Designing a minibinder against an Acidobacteriota STAS domain

The target is a STAS domain-containing protein from an Acidobacteriota bacterium.

Target sequence: MLRITRTDTNTEQKLILEGRLTRPWTADLASHWKETRCAHPERKFVVDLRGVVRIDSAGESVLALMKADGAEFLARGIRMRHLVRDLEMEAQEKDCSGGRTVGHSISTDEAHK

Starting binder sequence: SSLDEAEAALEALIRAQRRRWRRIQRVFRRLLRRNAGGGDGDEATEDIRYAFPIAMLFYMDIIKKLKKKLKKVRKKKKKSNS

Backbone model:
Amino acid sequence: MLRITRTDTNTEQKLILEGRLTRPWTADLASHWKETRCAHPERKFVVDLRGVVRIDSAGESVLALMKADGAEFLARGIRMRHLVRDLEMEAQEKDCSGGRTVGHSISTDEAHK
Amino acid sequence: SSLDEAEAALEALIRAQRRRWRRIQRVFRRLLRRNAGGGDGDEATEDIRYAFPIAMLFYMDIIKKLKKKLKKVRKKKKKSNS
């Protein structure tokens, strides 16, 4: 189960996530993402992951799109901070004109680049 | 000066939304390619098949609204400059 709480200020909109960021709850996250972004597109968008205790590949993929959207993530603990760093690197990655190599759980930004 | 500032702010905000949307498209393509080796993975791509159209719709709506505001500011500037 995933609990999603919105808190807004004049300068930021925040989604606070608690529990399991896994299928099928990722659909709820996508809906809150849309609602938040439509409300105040000029405000900073923050996603607080400090209460997330489990995440699957579905959750990681939605977060990757949200990071590309410009979300700032708040994370706690070594594993979640590593995930956030990987998502940030993925979002900043430029167009790939070379092939990509896949063979590892975190190998999306590969040896070629 | 306040109309100039409003115009510039709206132009910058629209450019920022377009840049973010292009970045979402790049990340989406990479996620699809990463999962392609998984056999067209109905399950492997299901997660982003939801989220990507949702983002597309909200970007279209956001930019449309900002363009309307920009058009109004430009009309006011033309009137005040004439």

All the complexes here are computer models, and every binding outcome is predicted from them, not measured.

Variant 1. In the binder's second helix, Phe58 lies against the target's Trp33, Lys34 and Arg37. What does p.Phe58Met do? Prediction: affinity increases, and this variant becomes the incumbent, the design to beat. Met58 keeps those partners and adds the target's Cys38, while binder Asp61 gains a salt bridge to Lys34. A flexible chain probably fits this surface better than a rigid ring.

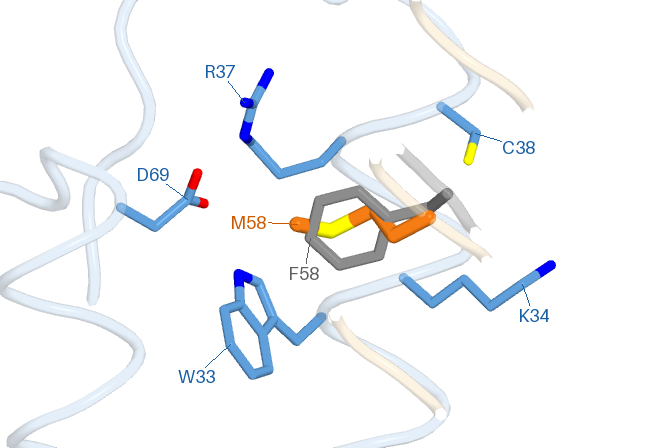
The edit p.Phe58Met beside target Trp33, Lys34, Arg37 and Cys38, with the old side chain gray, the new one orange and target residues blue. The close-ups each come from a single predicted structure, whose polar contacts are dashed; the description keeps to bonds found in a majority of the models.

Variant 2. Val27, in the binder's first helix, touches the target's Ala64, Leu65, Ala68 and Glu90. How does p.Val27Pro fare? Prediction: a large loss. Pro27 retains only Ala68. Proline lacks the backbone NH needed for helical hydrogen bonding, so it probably distorts the helix as well as covering less surface.

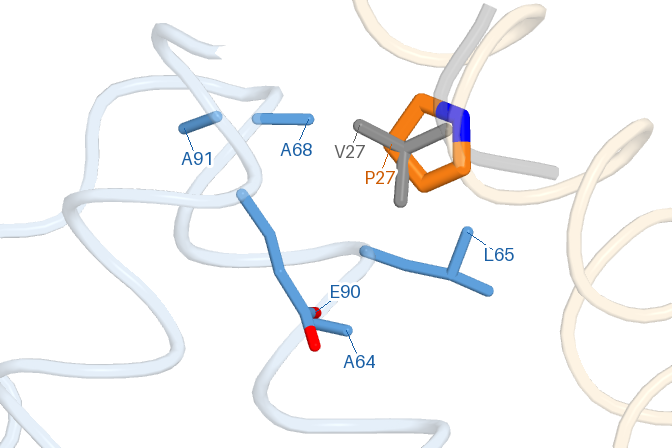
The edit p.Val27Pro with target Ala64, Leu65, Ala68 and Glu90.

Variant 3. Binder Leu57, in the second helix, grazes the target's Lys34. Does p.Leu57Val matter? Prediction: affinity is essentially unchanged, and the incumbent stays. Val57 sits more closely against Lys34, but this peripheral contact seems to add little.

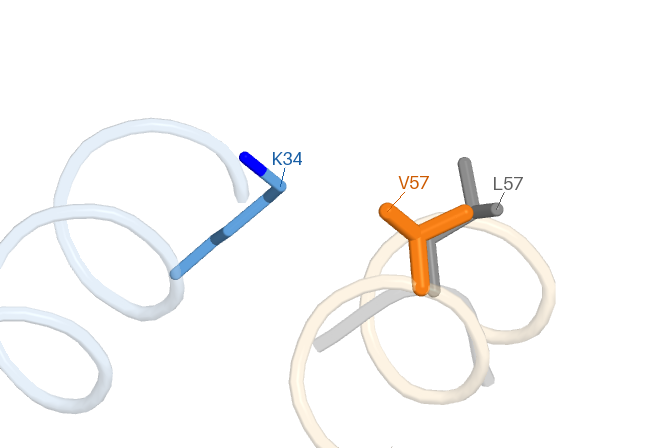
The edit p.Leu57Val with target Lys34.

Variant 4. Binder Val27 covers the target patch around Leu65 and Ala68, and binder Ala55 meets the target's Trp33. What follows from p.Val27Ala with p.Ala55Thr? Prediction: the pair ranks lower. Ala27 hardly reaches the patch, while Thr55 still meets Trp33. Lost nonpolar contact is a plausible cause, though either edit could be responsible.

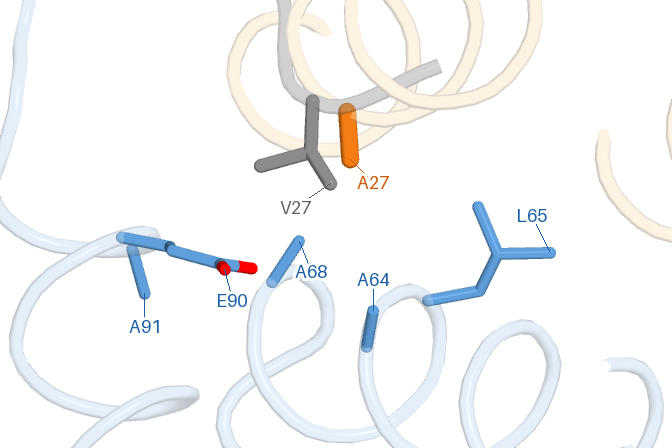
The edit p.Val27Ala with target Ala64, Leu65 and Ala68.

Variant 5. The binder's Arg30, in the first helix, forms a salt bridge with target Glu90 and hydrogen bonds to the backbone of Glu90 and Glu93. Where does p.Arg30Phe rank? Prediction: about level with the incumbent, which stays. Phe30 gives up those bonds and rests on Glu90. Exposed polar bonds compete with water, so the ring's contact may be a fair exchange.

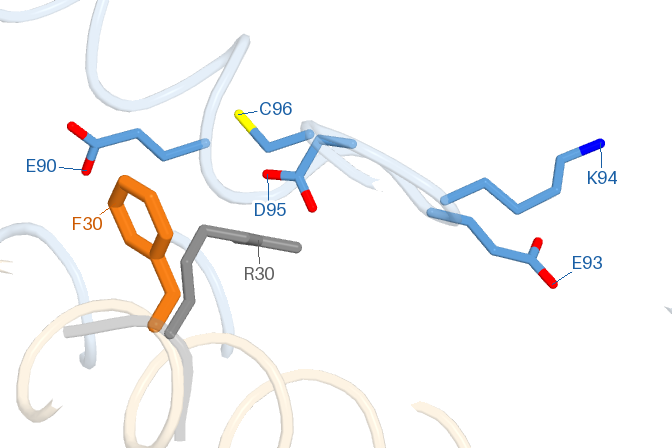
The edit p.Arg30Phe with target Glu90 and Glu93.

Variant 6. Binder Phe28 skims the target's Leu65, and binder Ile54 contacts its Ala30 and Lys34. What about p.Phe28Tyr with p.Ile54Val? Prediction: no appreciable change, so neither is kept. Both new residues retain the old contacts, as one might expect of conservative edits.

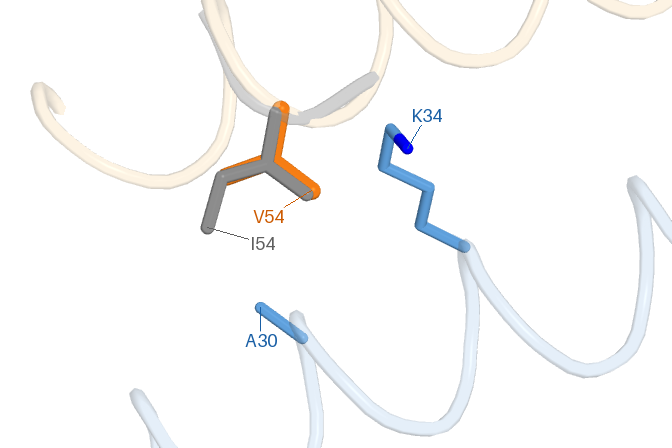
The edit p.Ile54Val with target Ala30 and Lys34.

Variant 7. Binder Arg23 hydrogen bonds to the backbone of target Ala68 and touches Ala91, while binder Glu46 brushes the target's own Arg23. How do p.Arg23Leu and p.Glu46Asp perform together? Prediction: affinity is lower. Leu23 touches Ala68 but its side chain cannot hydrogen bond, and the shorter Asp46 makes no lasting contact. The missing bond may matter, but the edits are not separated.

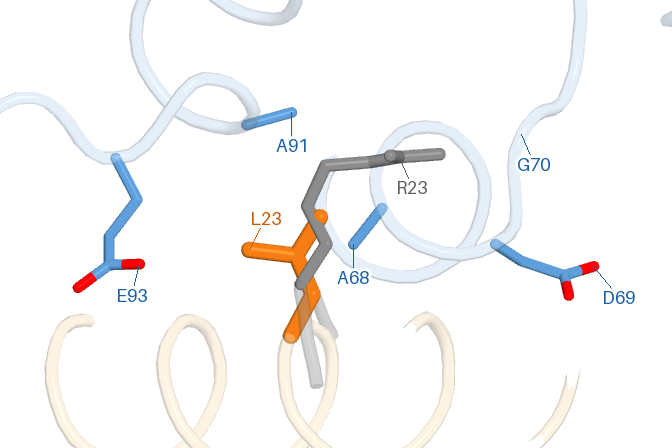
The edit p.Arg23Leu with target Ala68 and Ala91.

Variant 8. Ile62, in the binder's second helix, nestles against the target's Arg37, Cys38 and Pro41. What is the effect of p.Ile62Asp? Prediction: affinity decreases sharply. Asp62 forms a salt bridge with Arg37, but the nonpolar contacts go, as does the bridge from binder Asp61 to target Lys34. One new ion pair apparently cannot repay lost packing and the cost of partly burying a charge.

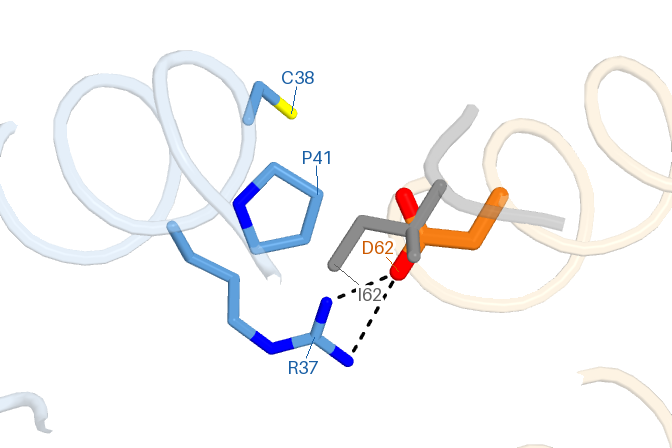
The edit p.Ile62Asp with target Arg37, Cys38 and Pro41.

Variant 9. Binder Arg20 bonds to the side chain and backbone of target Asp69, close to the target's positive Arg37. Binder Leu31 only skirts target Ser61, Ala64, Leu65 and Glu90. What do p.Arg20Asn and p.Leu31Met bring? Prediction: a gain, making this the new incumbent. Asn20 gives up the salt bridge but keeps the backbone hydrogen bond, and Met31 settles onto Ser61 and Leu65. Relieved repulsion, closer packing or both could explain the result.

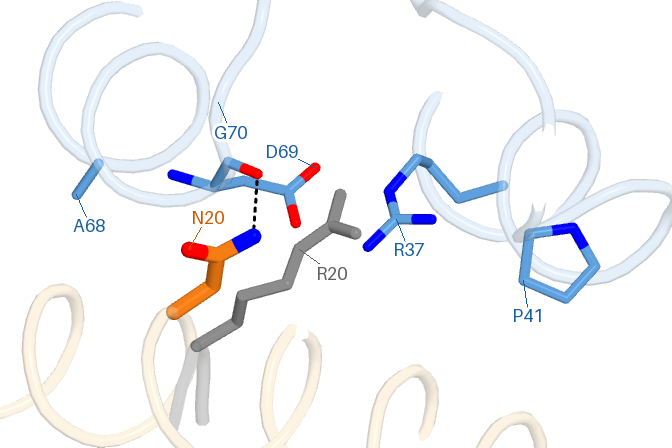
The edit p.Arg20Asn with target Arg37 and Asp69.

Variant 10. Tyr59, in the binder's second helix, hydrogen bonds to the target's Arg37 and Asp69. How does p.Tyr59Trp compare? Prediction: it is disfavored by the calculation. Trp59 holds no stable contact with the target. Tyrosine's hydroxyl can both donate and accept hydrogen bonds, which likely suits this oppositely charged pair in a way the bulkier indole cannot.

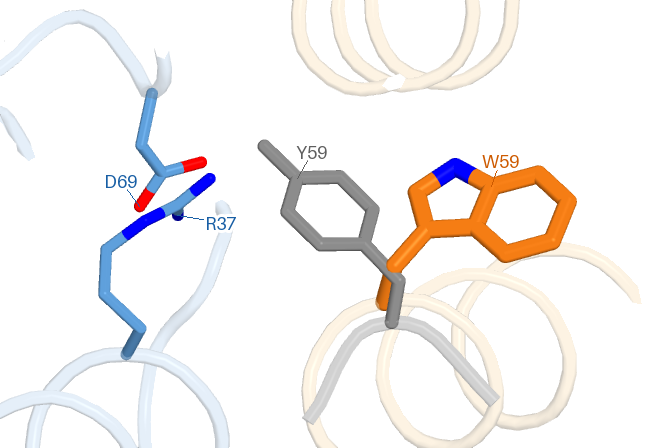
The edit p.Tyr59Trp with target Arg37 and Asp69.

Variant 11. Binder Trp21 has no regular target partner, and binder Ala51 touches the target's Val62. What happens with p.Trp21Phe and p.Ala51Tyr? Prediction: the variant ranks lower. Phe21 remains out of contact, while Tyr51 adds target Ala30 and a hydrogen bond to Thr26. Binder Met31 loses target Leu65, however, hinting that the large ring displaces other contacts, though this pair alone cannot show that.

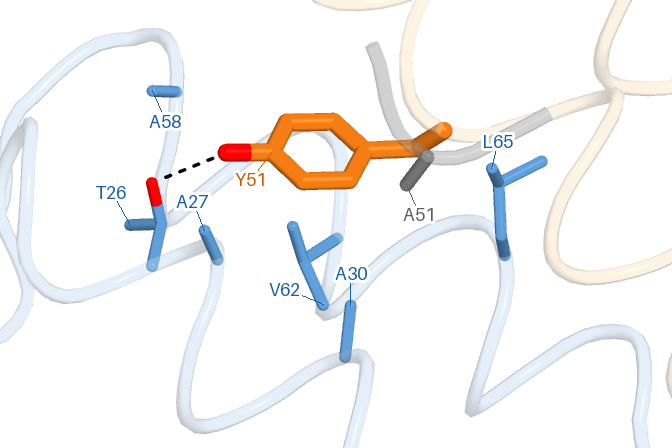
The edit p.Ala51Tyr with target Thr26, Ala30 and Val62.

Variant 12. Binder Phe52 lightly touches the target's Leu65, and binder Met58 spans its Trp33, Lys34, Arg37 and Cys38. What comes of p.Phe52Ile with p.Met58Arg? Prediction: affinity is far lower. The model finds no reliable binding arrangement, so there are no contacts to read. Arginine beside the positive Lys34 and Arg37 could be repelled, but Ile52 may also contribute.

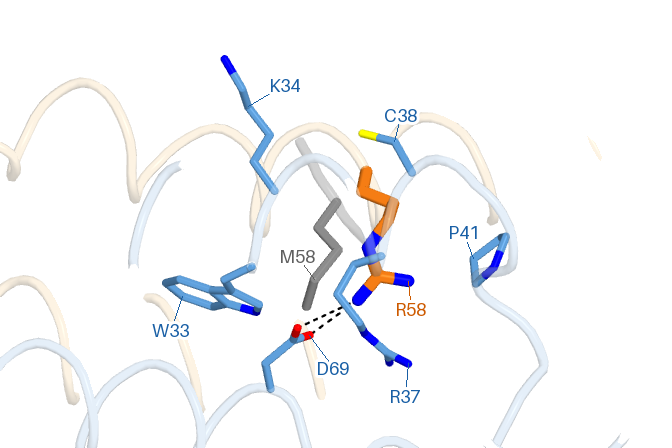
The edit p.Met58Arg with target Trp33, Lys34, Arg37 and Cys38.

Variant 13. Lys69, further along the binder's second helix, makes no consistent target contact. Does p.Lys69Arg shift the ranking? Prediction: it is effectively a tie, and the incumbent remains. Arg69 reaches the target's Glu42, but a salt bridge at the wet rim of an interface is probably worth little.

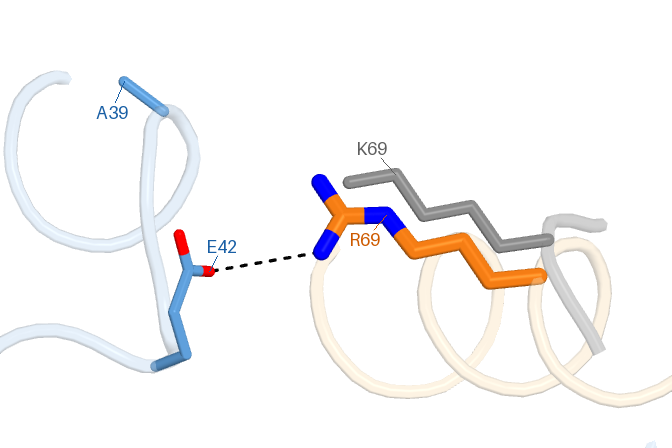
The edit p.Lys69Arg with target Ala39 and Glu42.

Variant 14. Binder Arg23 bonds to the target's Ala68 backbone, and binder Met58 lies along the target stretch from Trp33 to Cys38. What if p.Arg23Phe accompanies p.Met58Phe? Prediction: a large loss. The binder can no longer be placed with confidence. The starting design accommodates Phe58, so suspicion falls on Phe23, whose ring cannot supply that hydrogen bond, or on the combination.

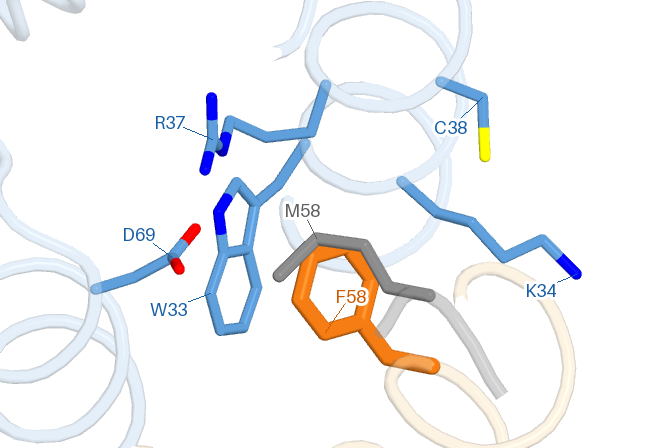
The edit p.Met58Phe with target Trp33, Lys34, Arg37 and Cys38.

Variant 15. Return to binder Ala51, resting on the target's Val62. What does p.Ala51Tyr do alone? Prediction: affinity decreases, so this edit is costly even without p.Trp21Phe. Tyr51 again bonds to target Thr26 and touches Ala30, Ser61 and Val62, but binder Asp47 loses its hydrogen bond to target Ser57. The ring probably crowds a site better suited to a small residue, despite making more contacts.

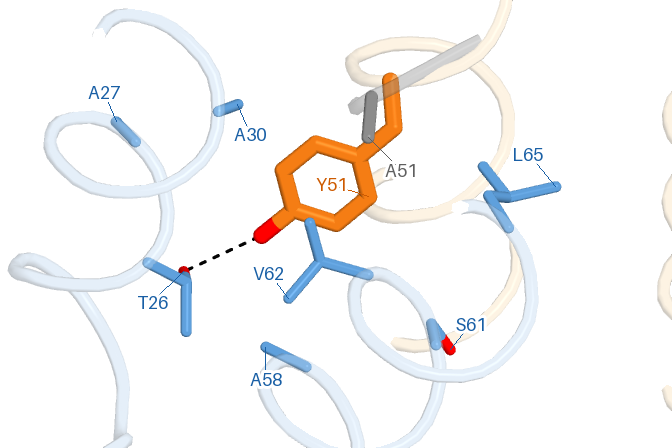
The edit p.Ala51Tyr with target Thr26, Ala30, Ser61 and Val62.

Variant 16. Binder Gln17, in the first helix, hydrogen bonds to the target's Arg37, and binder Ala55 abuts its Trp33. How are p.Gln17Met and p.Ala55Ser judged? Prediction: the calculation disfavors them. Met17 merely grazes Arg37, while Ser55 stays against Trp33. The lost hydrogen bond may be the cause, or a hydroxyl may suit position 55 poorly, which would also fit variant 4.

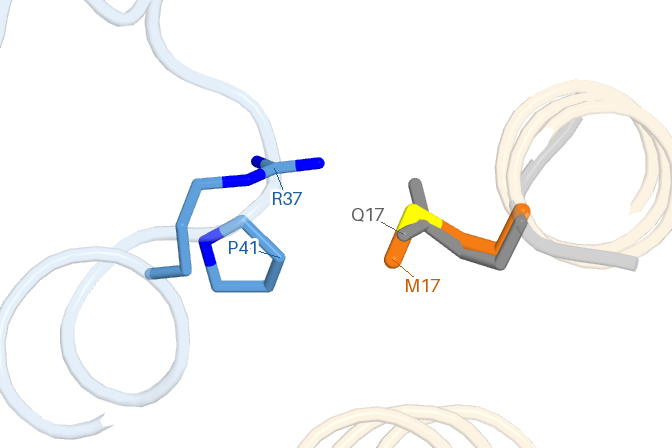
The edit p.Gln17Met with target Arg37 and Pro41.

Variant 17. Binder Leu57 lies at the fringe of target Lys34, and binder Leu66 leans on target Pro41. What do p.Leu57Phe and p.Leu66Ile yield? Prediction: affinity is lower. Phe57 remains marginal, and Ile66 nearly loses Pro41. Isoleucine branches nearer the backbone and may reach less well, though its share of the loss is unknown.

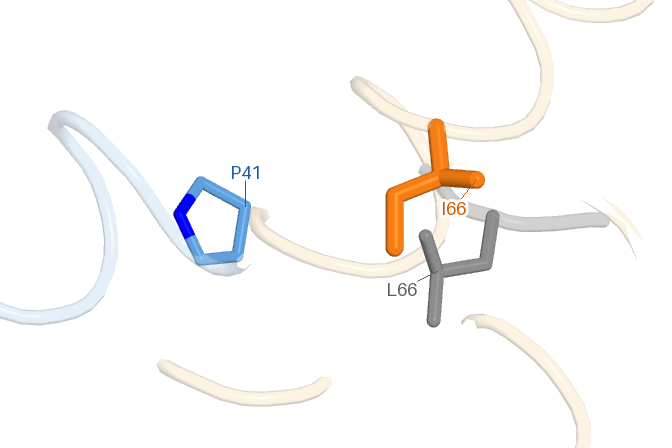
The edit p.Leu66Ile with target Pro41.

Variant 18. Neither Arg22 nor Arg29, in the binder's first helix, holds on to the target. What results from p.Arg22Lys with p.Arg29Glu? Prediction: the ranking scarcely moves, and the incumbent stays. Lys22 remains free and Glu29 just brushes the target's Thr101, suggesting that both lie outside the working interface.

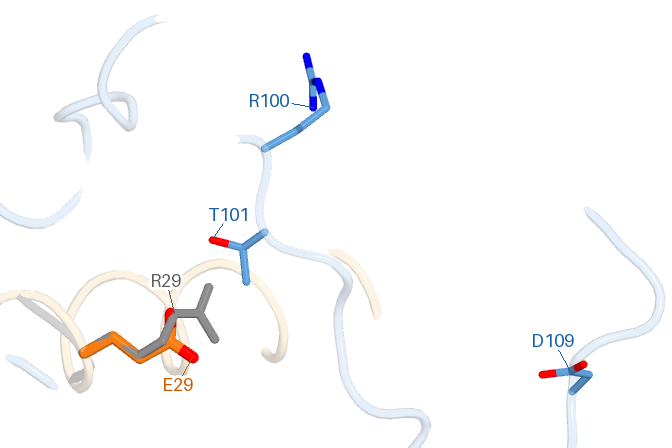
The edit p.Arg29Glu with target Arg100, Thr101 and Asp109.

The best design overall is variant 9, which carries p.Phe58Met, p.Arg20Asn and p.Leu31Met. Its predicted affinity is far higher than that of the starting design, and its interface is modelled with confidence.

Final binder sequence: SSLDEAEAALEALIRAQRRNWRRIQRVFRRMLRRNAGGGDGDEATEDIRYAFPIAMLMYMDIIKKLKKKLKKVRKKKKKSNS

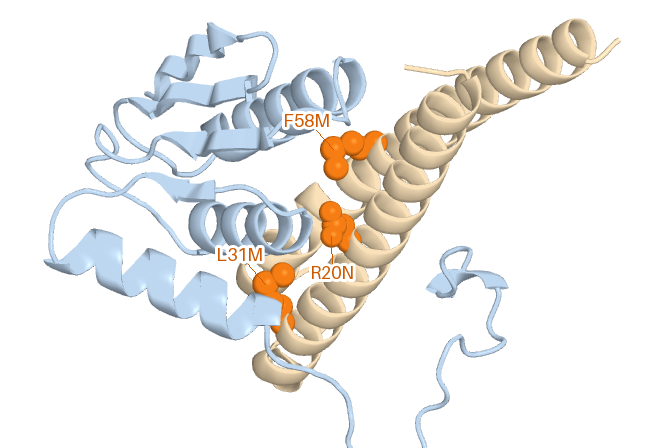
The final complex, with the target pale blue, the binder pale orange and side chains that differ from the start as orange spheres.

What does this target want from a binder? The predictions favor nonpolar side chains of the right size on two surfaces. On the target's face from Trp33 to Pro41, they favor flexible methionine at binder position 58 and isoleucine at 62, supported by Ala55 and Leu66. On the face from Ser61 to Ala68, they favor binder Val27 and Met31, with a small residue at 51 against target Val62.

Around the target's Arg37, Ala68 and Asp69, the favored binder residues form hydrogen bonds: Tyr59 most clearly, along with Gln17, Asn20 and Arg23. The evidence for those last three, and for positions 31, 55 and 66, comes only from paired edits.

The predictions argue against proline at binder position 27, aspartate at 62, a bulky ring at 51 and tryptophan at 59, and less certainly against arginine at 58 or a nonpolar residue at 23. Exposed salt bridges, such as those from binder positions 30 and 69, appear to count for less than a close fit on the two main surfaces.